Side-chain swaps in a minibinder against a Legionellales response regulator

The target, a DNA-binding response regulator from a Legionellales bacterium: MKKIKVILVDDHAVVRAGYKILLKDIDDIEVAAEAENGNEAIELIKNNKYDVIVTDMSLPDIGGIDLIRKIKTINSDSKILVVTMHEEVVYVEQALHSGAMGYMTKSADPQLLSKAIRQISRGKKYIDDELQQRMTYEGSRDKDSILSRLSTREFEIFCLLAEGLNTNEISKKLNISYKTSANYSTNIKSKLGATTVADVARIAIRYNIIKV

The starting 93-residue minibinder: SKELKKKFREKLHIFFKIQMEIFQLERFLRAVELERQEIMSKKKKSKEDKEEEKILEKMIENLEKIIDKLKKENKKVADILIKLEKKIEKEEQ

Folding the sequences together gives this model.
């Protein structure tokens, strides 16, 4: 019997162990590998074939959107399930536009993990019901959002700027040159009408990228 | 056993709830730090600016203490999860 081969990507060992326990009784799912960061995951995916990639978006070494894109470039047939702390509709939309097939928050019932893995392995999208409802409502309302003016790469960098990363930290995290990172920061500020990093942070708060 | 797996699942959910709280508090702390930085960059600070700066500094200190306490609590939950994992693996061998 052919099992769904899964790789778990999360920087917390207890989370990976938890997912393995939840999946252990599932006859058609096999946890074939684990990675504690994005670069390790990329190397494993380059050298092995996995049906579903279960990944966190808040990894220490690579941006979550960038990881999704790199995985899809290596193997376009891979099904990516994001399991993350990020609940913002804009982030969900950016992950899906970058190639993710499923999106779950870590606050959701962990029992749903096997259902999500099976569903996306069959080529059907999986999104938490609460997030799906919010996406329907907010998506129809957000056409005029200034954040919609950002490309997917610009949005990823905007989130890092709002988290307080400087140009050098962003360049390292995304594996781009310092000059490229600085150019993105300038362009993002221009598109948003922001002058300072504080202005960027205020916009992030307004759109719930940073909650108060 | 089914009982051990239920306990594990419940503790894992608690672990994620505390992680989410830490995540939200760290984002709030960043917003407060940026607000304080804006006041600190002013060439001329009013009396109100100086009073607000002190309030924000106290908020930062309190948030850092709360976050540290939650991180320590969540480490204890993680240790319990590791022990439960080992018990479950023993029973299934």
């Amino acid at each position: 019997m052919k099992k769904i081969k899964v790789i778990l990507v999360d920087d917390h060992a207890v989370v990976r162990a938890g997912y393995k326990i939840l999946l252990k009784d599932i006859d058609d799912i096999e946890v074939a590998a684990e990675a504690e960061n994005g670069n390790e995951a990329i190397e494993l995916i380059k050298n092995n074939k996995y049906d579903v990639i279960v990944t966190d978006m808040s990894l220490p070494d690579i941006g979550g959107i960038d990881l999704i894109r790199k995985i899809k470039t290596i193997n376009s047939d891979s099904k990516i399930l994001v399991v993350t702390m990020h609940e913002e509709v804009v982030y969900v939309e950016q992950a899906l536009h970058s190639g993710a097939m499923g999106y779950m928050t870590k606050s959701a019932d962990p029992q749903l993990l096997s259902k999500a893995i099976r569903q996306i392995s069959r080529g059907k999208k999986y999104i938490d019901d609460e997030l799906q409802q919010r996406m329907t409502y907010e998506g129809s309302r957000d056409k005029d959002s200034i954040l919609s003016r950002l490309s997917t790469r610009e949005f990823e960098i905007f989130c890092l700027l709002a988290e307080g990363l400087n140009t050098n930290e962003i360049s390292k995290k995304l594996n781009i040159s310092y000059k490229t990172s600085a150019n993105y920061s300038t362009n993002i500020k221009s598109k948003l009408g922001a002058t300072t990093v504080a202005d960027v942070a205020r916009i992030a708060i307004r759109y719930n990228i940073i909650k108060v | 056993s089914k009982e051990l797996k239920k306990k594990f699942r419940e503790k894992l959910h608690i672990f994620f709830k505390i992680q989410m709280e830490i995540f939200q508090l760290e984002r709030f702390l960043r917003a407060v730090e940026l607000e304080r930085q804006e006041i600190m960059s002013k060439k001329k600070k009013s009396k109100e600016d100086k009073e607000e700066e002190k309030i924000l500094e106290k908020m930062i200190e309190n948030l850092e203490k709360i976050i540290d306490k939650l991180k320590k609590e969540n480490k204890k939950v993680a240790d319990i999860l590791i022990k439960l994992e080992k018990k479950i693996e023993k029973e299934e061998q």

Binder helix 1 spans an extended site, from a largely nonpolar target patch (Val14, Val15, Gly18, Ile21, Leu22, Pro110), across the Met85 to Glu88 loop, to the region around Glu163, Arg202 and Ile210. Binder helix 2 meets target Ile21 and Lys24. All structures and binding effects here are computed predictions, not laboratory measurements. Each trial is compared with the parent, the best design so far.

1. Q: What follows from swapping binder Gln19 to Ile and Arg30 to Ser in helix 1?

A: The variant scores below the parent and is dropped. In the parent, Gln19 rests against target Met85, and Arg30 against target Glu163 and Gly164. The variant has no reliable pose. Serine may be too short to replace arginine, but either swap could be responsible.

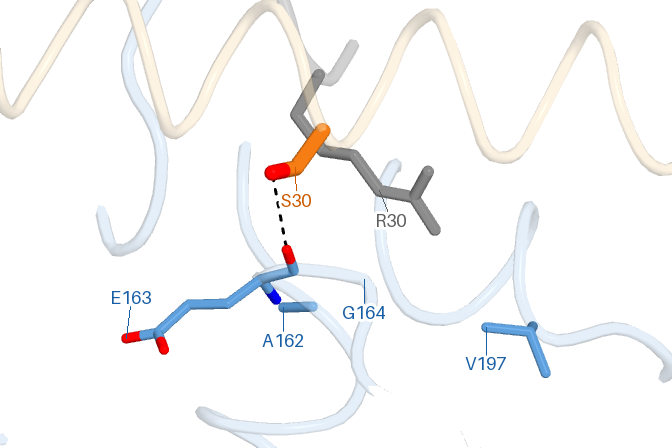
Binder Arg30 to Ser is shown near target Glu163 and Gly164, with the old side chain gray, the new one orange and target residues blue. These views use one predicted model apiece and draw its polar contacts as dashes; some don't hold up in repeat predictions, and the text doesn't count them.

2. Q: How does binder Glu38 to Ala, in helix 1, fare?

A: It is predicted to be tolerated, scoring about level, and the parent stays. Glu38 forms a salt bridge with target Arg202, whereas alanine makes no lasting contact. That bridge therefore seems dispensable in this parent.

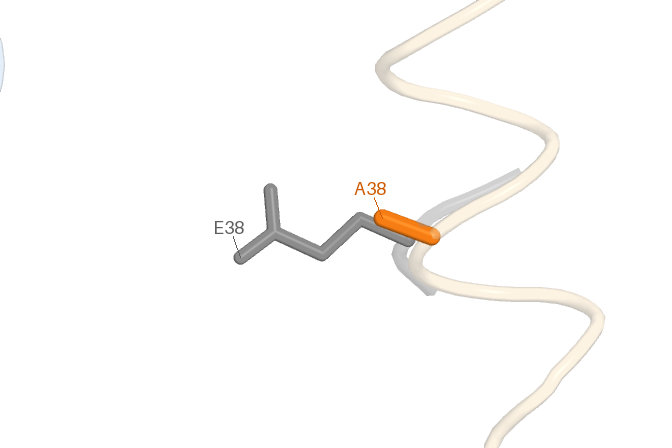
Binder Glu38 to Ala is shown with the old binder overlaid on the new pose.

3. Q: What does binder Lys5 to Trp do, early in helix 1?

A: It is predicted to be damaging and is not kept. Lys5 pairs with target Asp25, a salt bridge that neutral, bulky tryptophan cannot make. The variant cannot be placed confidently, so lost charge pairing is an inferred cause.

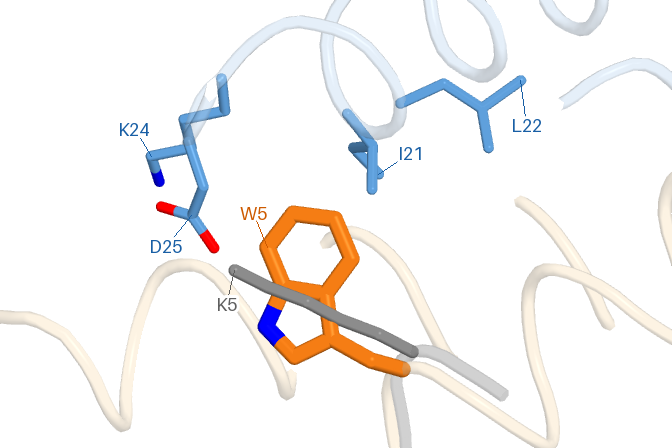
Binder Lys5 to Trp is shown beside target Ile21, Leu22, Lys24 and Asp25.

4. Q: What happens with binder Leu12 to Gly in helix 1 and Glu89 to Pro in helix 2?

A: The pair scores far below the parent and is discarded. Leu12 nestles against target Gly18, Leu22 and Pro110, while Glu89 only grazes target Lys24. No dependable pose emerges afterward. Glycine removes a hydrophobic side chain, and both glycine and proline tend to weaken helices, so packing, folding or both may suffer.

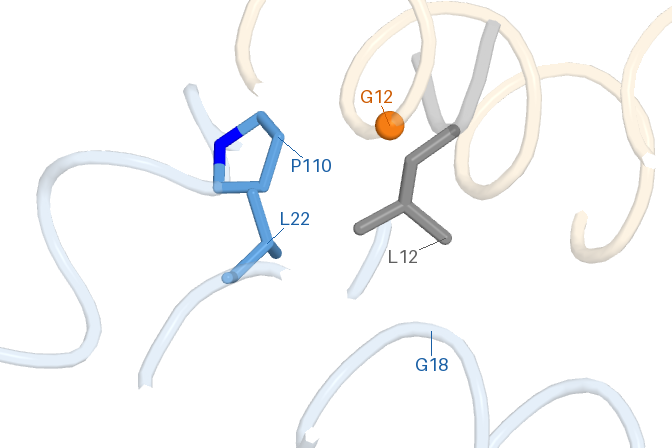
Binder Leu12 to Gly is shown among target Gly18, Leu22 and Pro110.

5. Q: How do binder Leu12 to Glu and Arg27 to Leu perform together?

A: By the model, this variant is far less likely to bind, and the parent stays. In mid-helix 1, Arg27 forms a salt bridge with target Glu88, hydrogen-bonds to the Ile209 backbone and touches Ile210. Leucine cannot supply those polar bonds, and Glu12 would bring charge into a nonpolar patch. Either could explain the loss, though the new arrangement is uncertain.

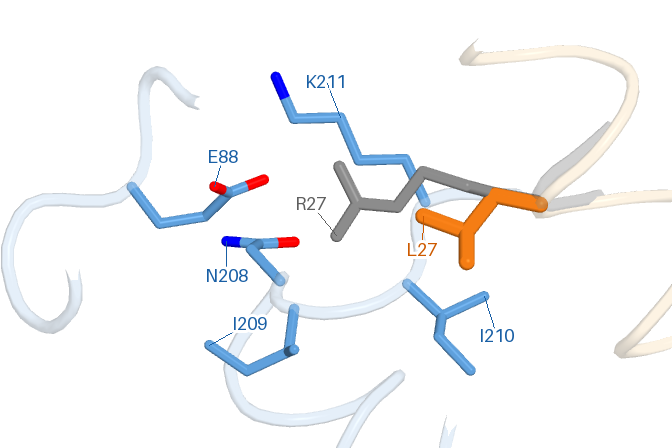
Binder Arg27 to Leu is overlaid on the parent's pose near target Glu88, Ile209 and Ile210.

6. Q: What about binder Lys5 to His with Arg27 to Phe?

A: The pair underperforms severely in silico and is dropped. Mostly neutral histidine is a poor substitute opposite target Asp25, and phenylalanine offers neither a charge for target Glu88 nor a donor for the Ile209 backbone. Lost polar pairing is plausible, but there is no trustworthy pose to confirm it.

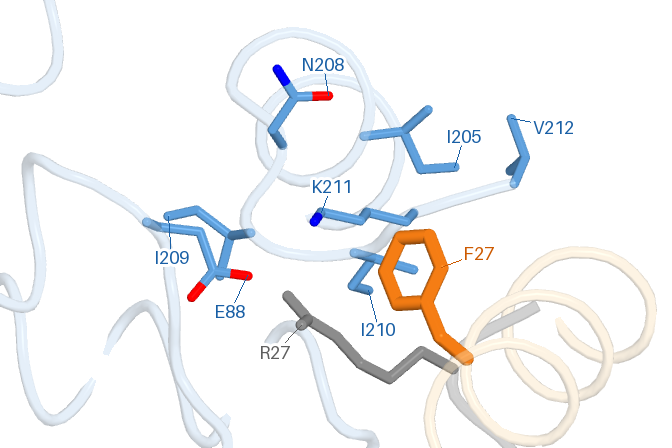
Binder Arg27 to Phe is overlaid on the parent's pose near target Glu88, Ile205, Ile209 and Ile210.

7. Q: What comes of binder Phe16 to Trp and Leu34 to Met, both in helix 1?

A: They are predicted to destabilize the complex greatly and are not kept. Phe16 fits against target Val15, Tyr19 and Lys106, and Leu34 against target Ala201. The larger tryptophan may crowd its site, although the new contacts are unresolved and methionine could share the blame.

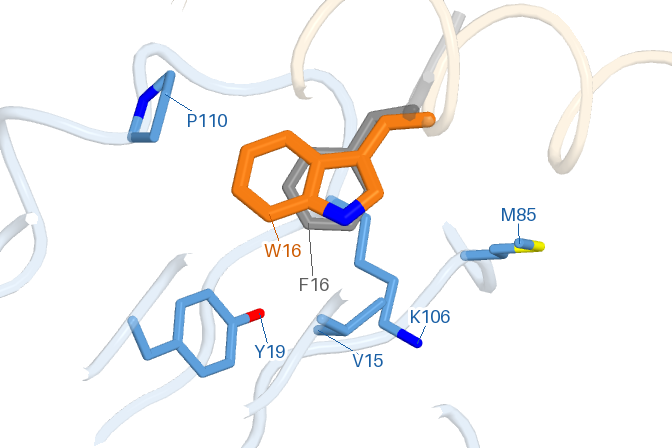
Binder Phe16 to Trp is shown with target Val15, Tyr19, Met85, Lys106 and Pro110.

8. Q: How does the binder respond to Gln19 to Lys and Met20 to Tyr in helix 1?

A: It scores below the parent, which stays. Both original residues touch target Met85, and Met20 also reaches target Glu87 and Ser107. A new charge or a rigid ring may fit these loops poorly, but the variant gives no convincing pose to distinguish the two.

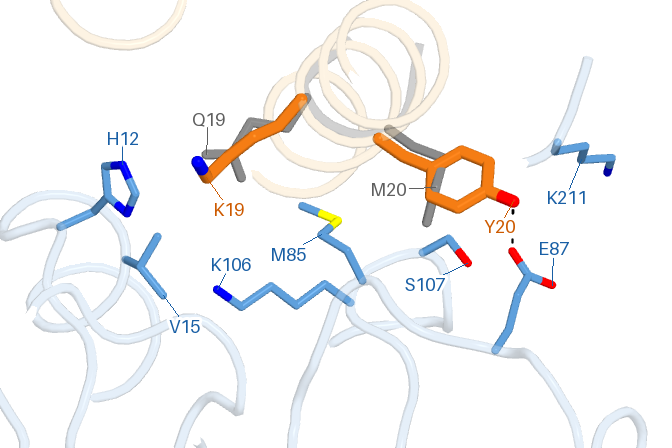
Binder Gln19 to Lys and Met20 to Tyr are shown near target Met85, Glu87 and Ser107.

9. Q: What is the effect of binder Glu35 to Leu in helix 1?

A: It outperforms the parent in silico and becomes the new parent. Glu35 has no persistent target contact, whereas leucine lies against target Ala198 and Arg202, probably covering nonpolar surface that includes the arginine's carbon chain. Elsewhere, binder His13 gains a hydrogen bond to the target Ser107 backbone and binder Arg27 a salt bridge with target Glu163, while binder Ala31 leaves target Ile205.

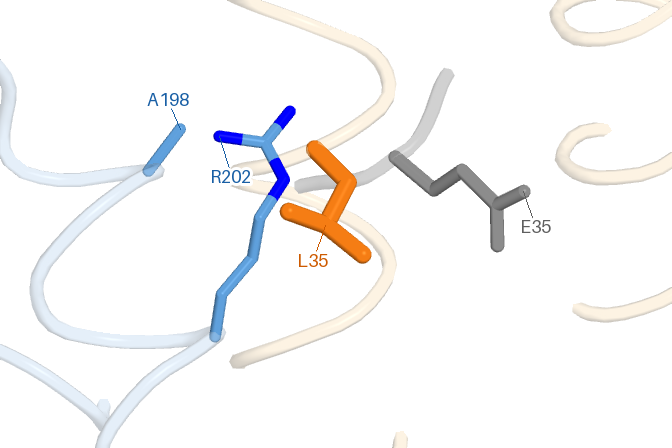
Binder Glu35 to Leu is shown beside target Ala198 and Arg202.

10. Q: Where do binder Phe16 to Tyr and Glu38 to Arg lead?

A: They are predicted to be severely damaging and are discarded. In this parent, Glu38 hydrogen-bonds to target Thr196, touches Ala198 and pairs with Arg202, despite lying near acidic Asp199. Arginine could repel target Arg202, while tyrosine's hydroxyl could crowd target Val15, Tyr19 and Lys106. Without a reliable pose, both ideas remain conjecture.

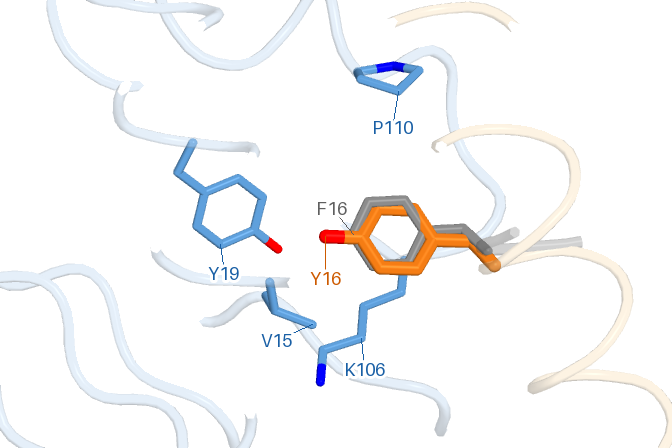
Binder Phe16 to Tyr is shown among target Val15, Tyr19, Lys106 and Pro110.

11. Q: What does a charge reversal in helix 2, binder Glu92 to Lys, do?

A: It scores about the same, so the parent stays. Lysine still touches target Lys24 but forms its salt bridge with target Asp25 instead, while binder Glu89 takes up pairing with Lys24. These adjacent, opposite target charges apparently accommodate either sign.

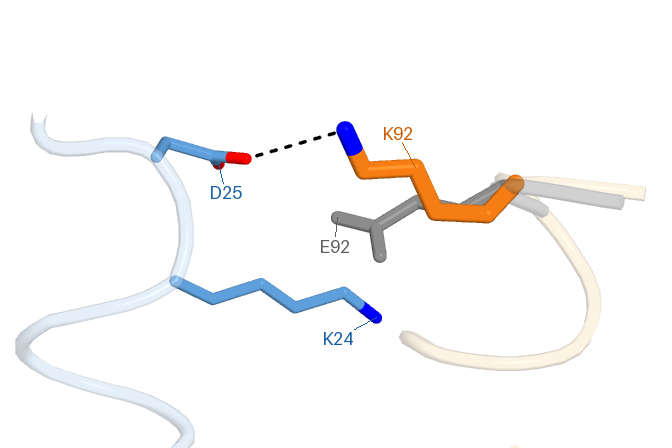
Binder Glu92 to Lys is shown beside target Lys24 and Asp25.

12. Q: How do binder Phe15 to Trp and Leu25 to Lys, both in helix 1, fare?

A: The pair is predicted to stabilize the complex, and both swaps carry forward. Phe15 touches target Val14, whereas the broader tryptophan also covers Val15. Binder His13 additionally meets target Ala108. Neither leucine nor lysine at binder position 25 steadily contacts the target, so tryptophan is the more visible explanation, but its contribution is not isolated.

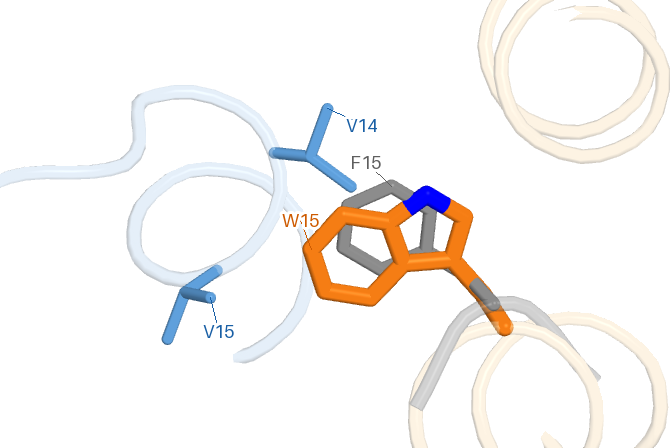
Binder Phe15 to Trp is shown with target Val14 and Val15.

13. Q: What results from binder Phe16 to Met with Glu85 to Asp, the latter in helix 2?

A: They are predicted to be tolerated, without clear gain, and are not kept. Flexible methionine retains the contacts with target Val15, Tyr19 and Lys106, suggesting that a ring is unnecessary here. Asp85 stays against target Ile21, and binder Trp15 newly reaches target His12.

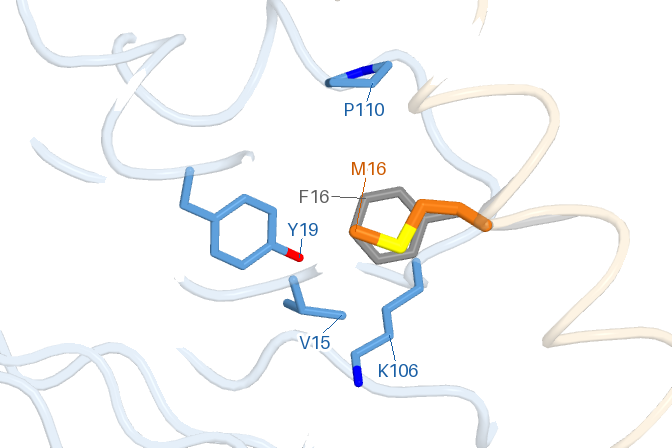
Binder Phe16 to Met is shown among target Val15, Tyr19, Lys106 and Pro110.

14. Q: What happens with binder Phe8 to Tyr and Phe16 to Leu in helix 1?

A: The variant is more likely to bind, by the model, and becomes the parent. Tyr8 keeps the ring against target Gly18 and Ile21. Leu16 retains target Lys106 but trades Val15 and Tyr19 for Pro110. Binder Trp15 reaches target His12, though it also does so in trial 13 without benefit. Compact leucine may fit better, but neither swap is tested alone.

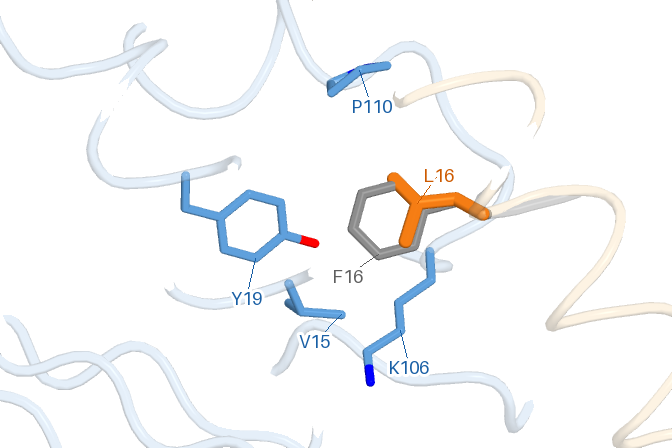
Binder Phe16 to Leu is shown among target Val15, Tyr19, Lys106 and Pro110.

15. Q: How do binder Phe28 to Tyr in helix 1 and Glu85 to Gln in helix 2 compare?

A: They score about level with the parent, which stays. Either ring lies against target Ile205, Ile210 and Val212, and glutamine touches target Ile21 as glutamate does. The added hydroxyl and the lost charge seem to matter little.

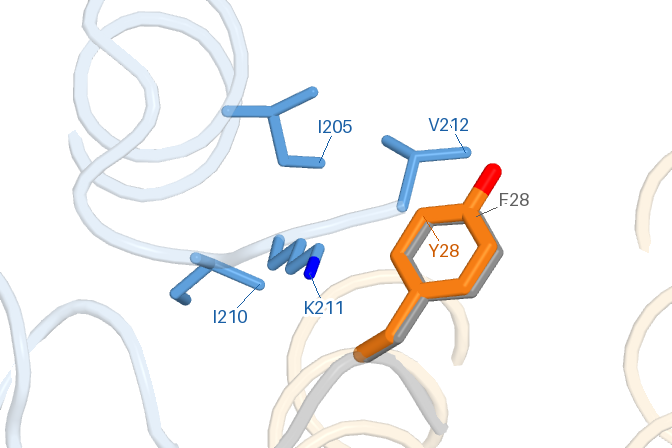
Binder Phe28 to Tyr is shown with target Ile205, Ile210, Lys211 and Val212.

The best design comes from trial 14 and scores far above the start in silico. It carries Phe8 to Tyr, Phe15 to Trp, Phe16 to Leu, Leu25 to Lys and Glu35 to Leu.

Its sequence: SKELKKKYREKLHIWLKIQMEIFQKERFLRAVELLRQEIMSKKKKSKEDKEEEKILEKMIENLEKIIDKLKKENKKVADILIKLEKKIEKEEQ

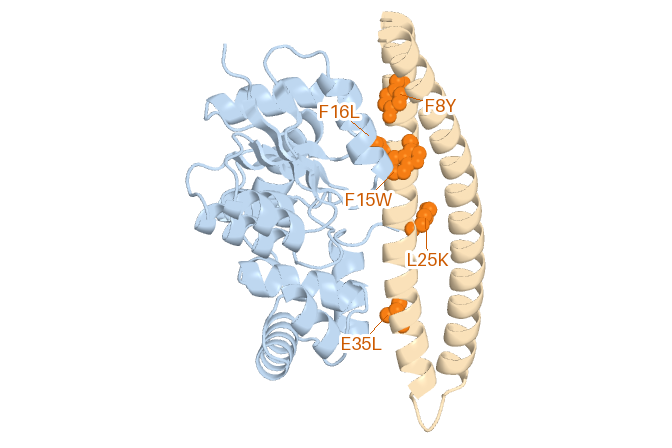
The final complex is shown with the target pale blue, the binder pale orange and side chains that differ from the start as orange spheres.

The predictions favor a long helix with hydrophobic side chains toward both ends of the site. At one end, binder Tyr8, Leu12, Trp15 and Leu16 cover the target patch around Val14, Gly18 and Pro110. At the other, a ring at binder position 28 meets target Ile205, Ile210 and Val212, and binder Leu35, the only individually isolated gain, meets target Ala198 and Arg202. Between them, binder Met20 and Phe23 rest on target Met85. Positive charge is favored at binder positions 5 and 27, opposite target Asp25 and the Glu88 and Glu163 pair respectively, while binder positions 85 and 92 appear permissive.

The predictions disfavor tryptophan at binder position 5. On the less certain evidence of paired swaps, they also discourage glycine or glutamate at 12, rings larger than phenylalanine at 16, nonpolar residues at 27, arginine at 38 and proline within helix 2.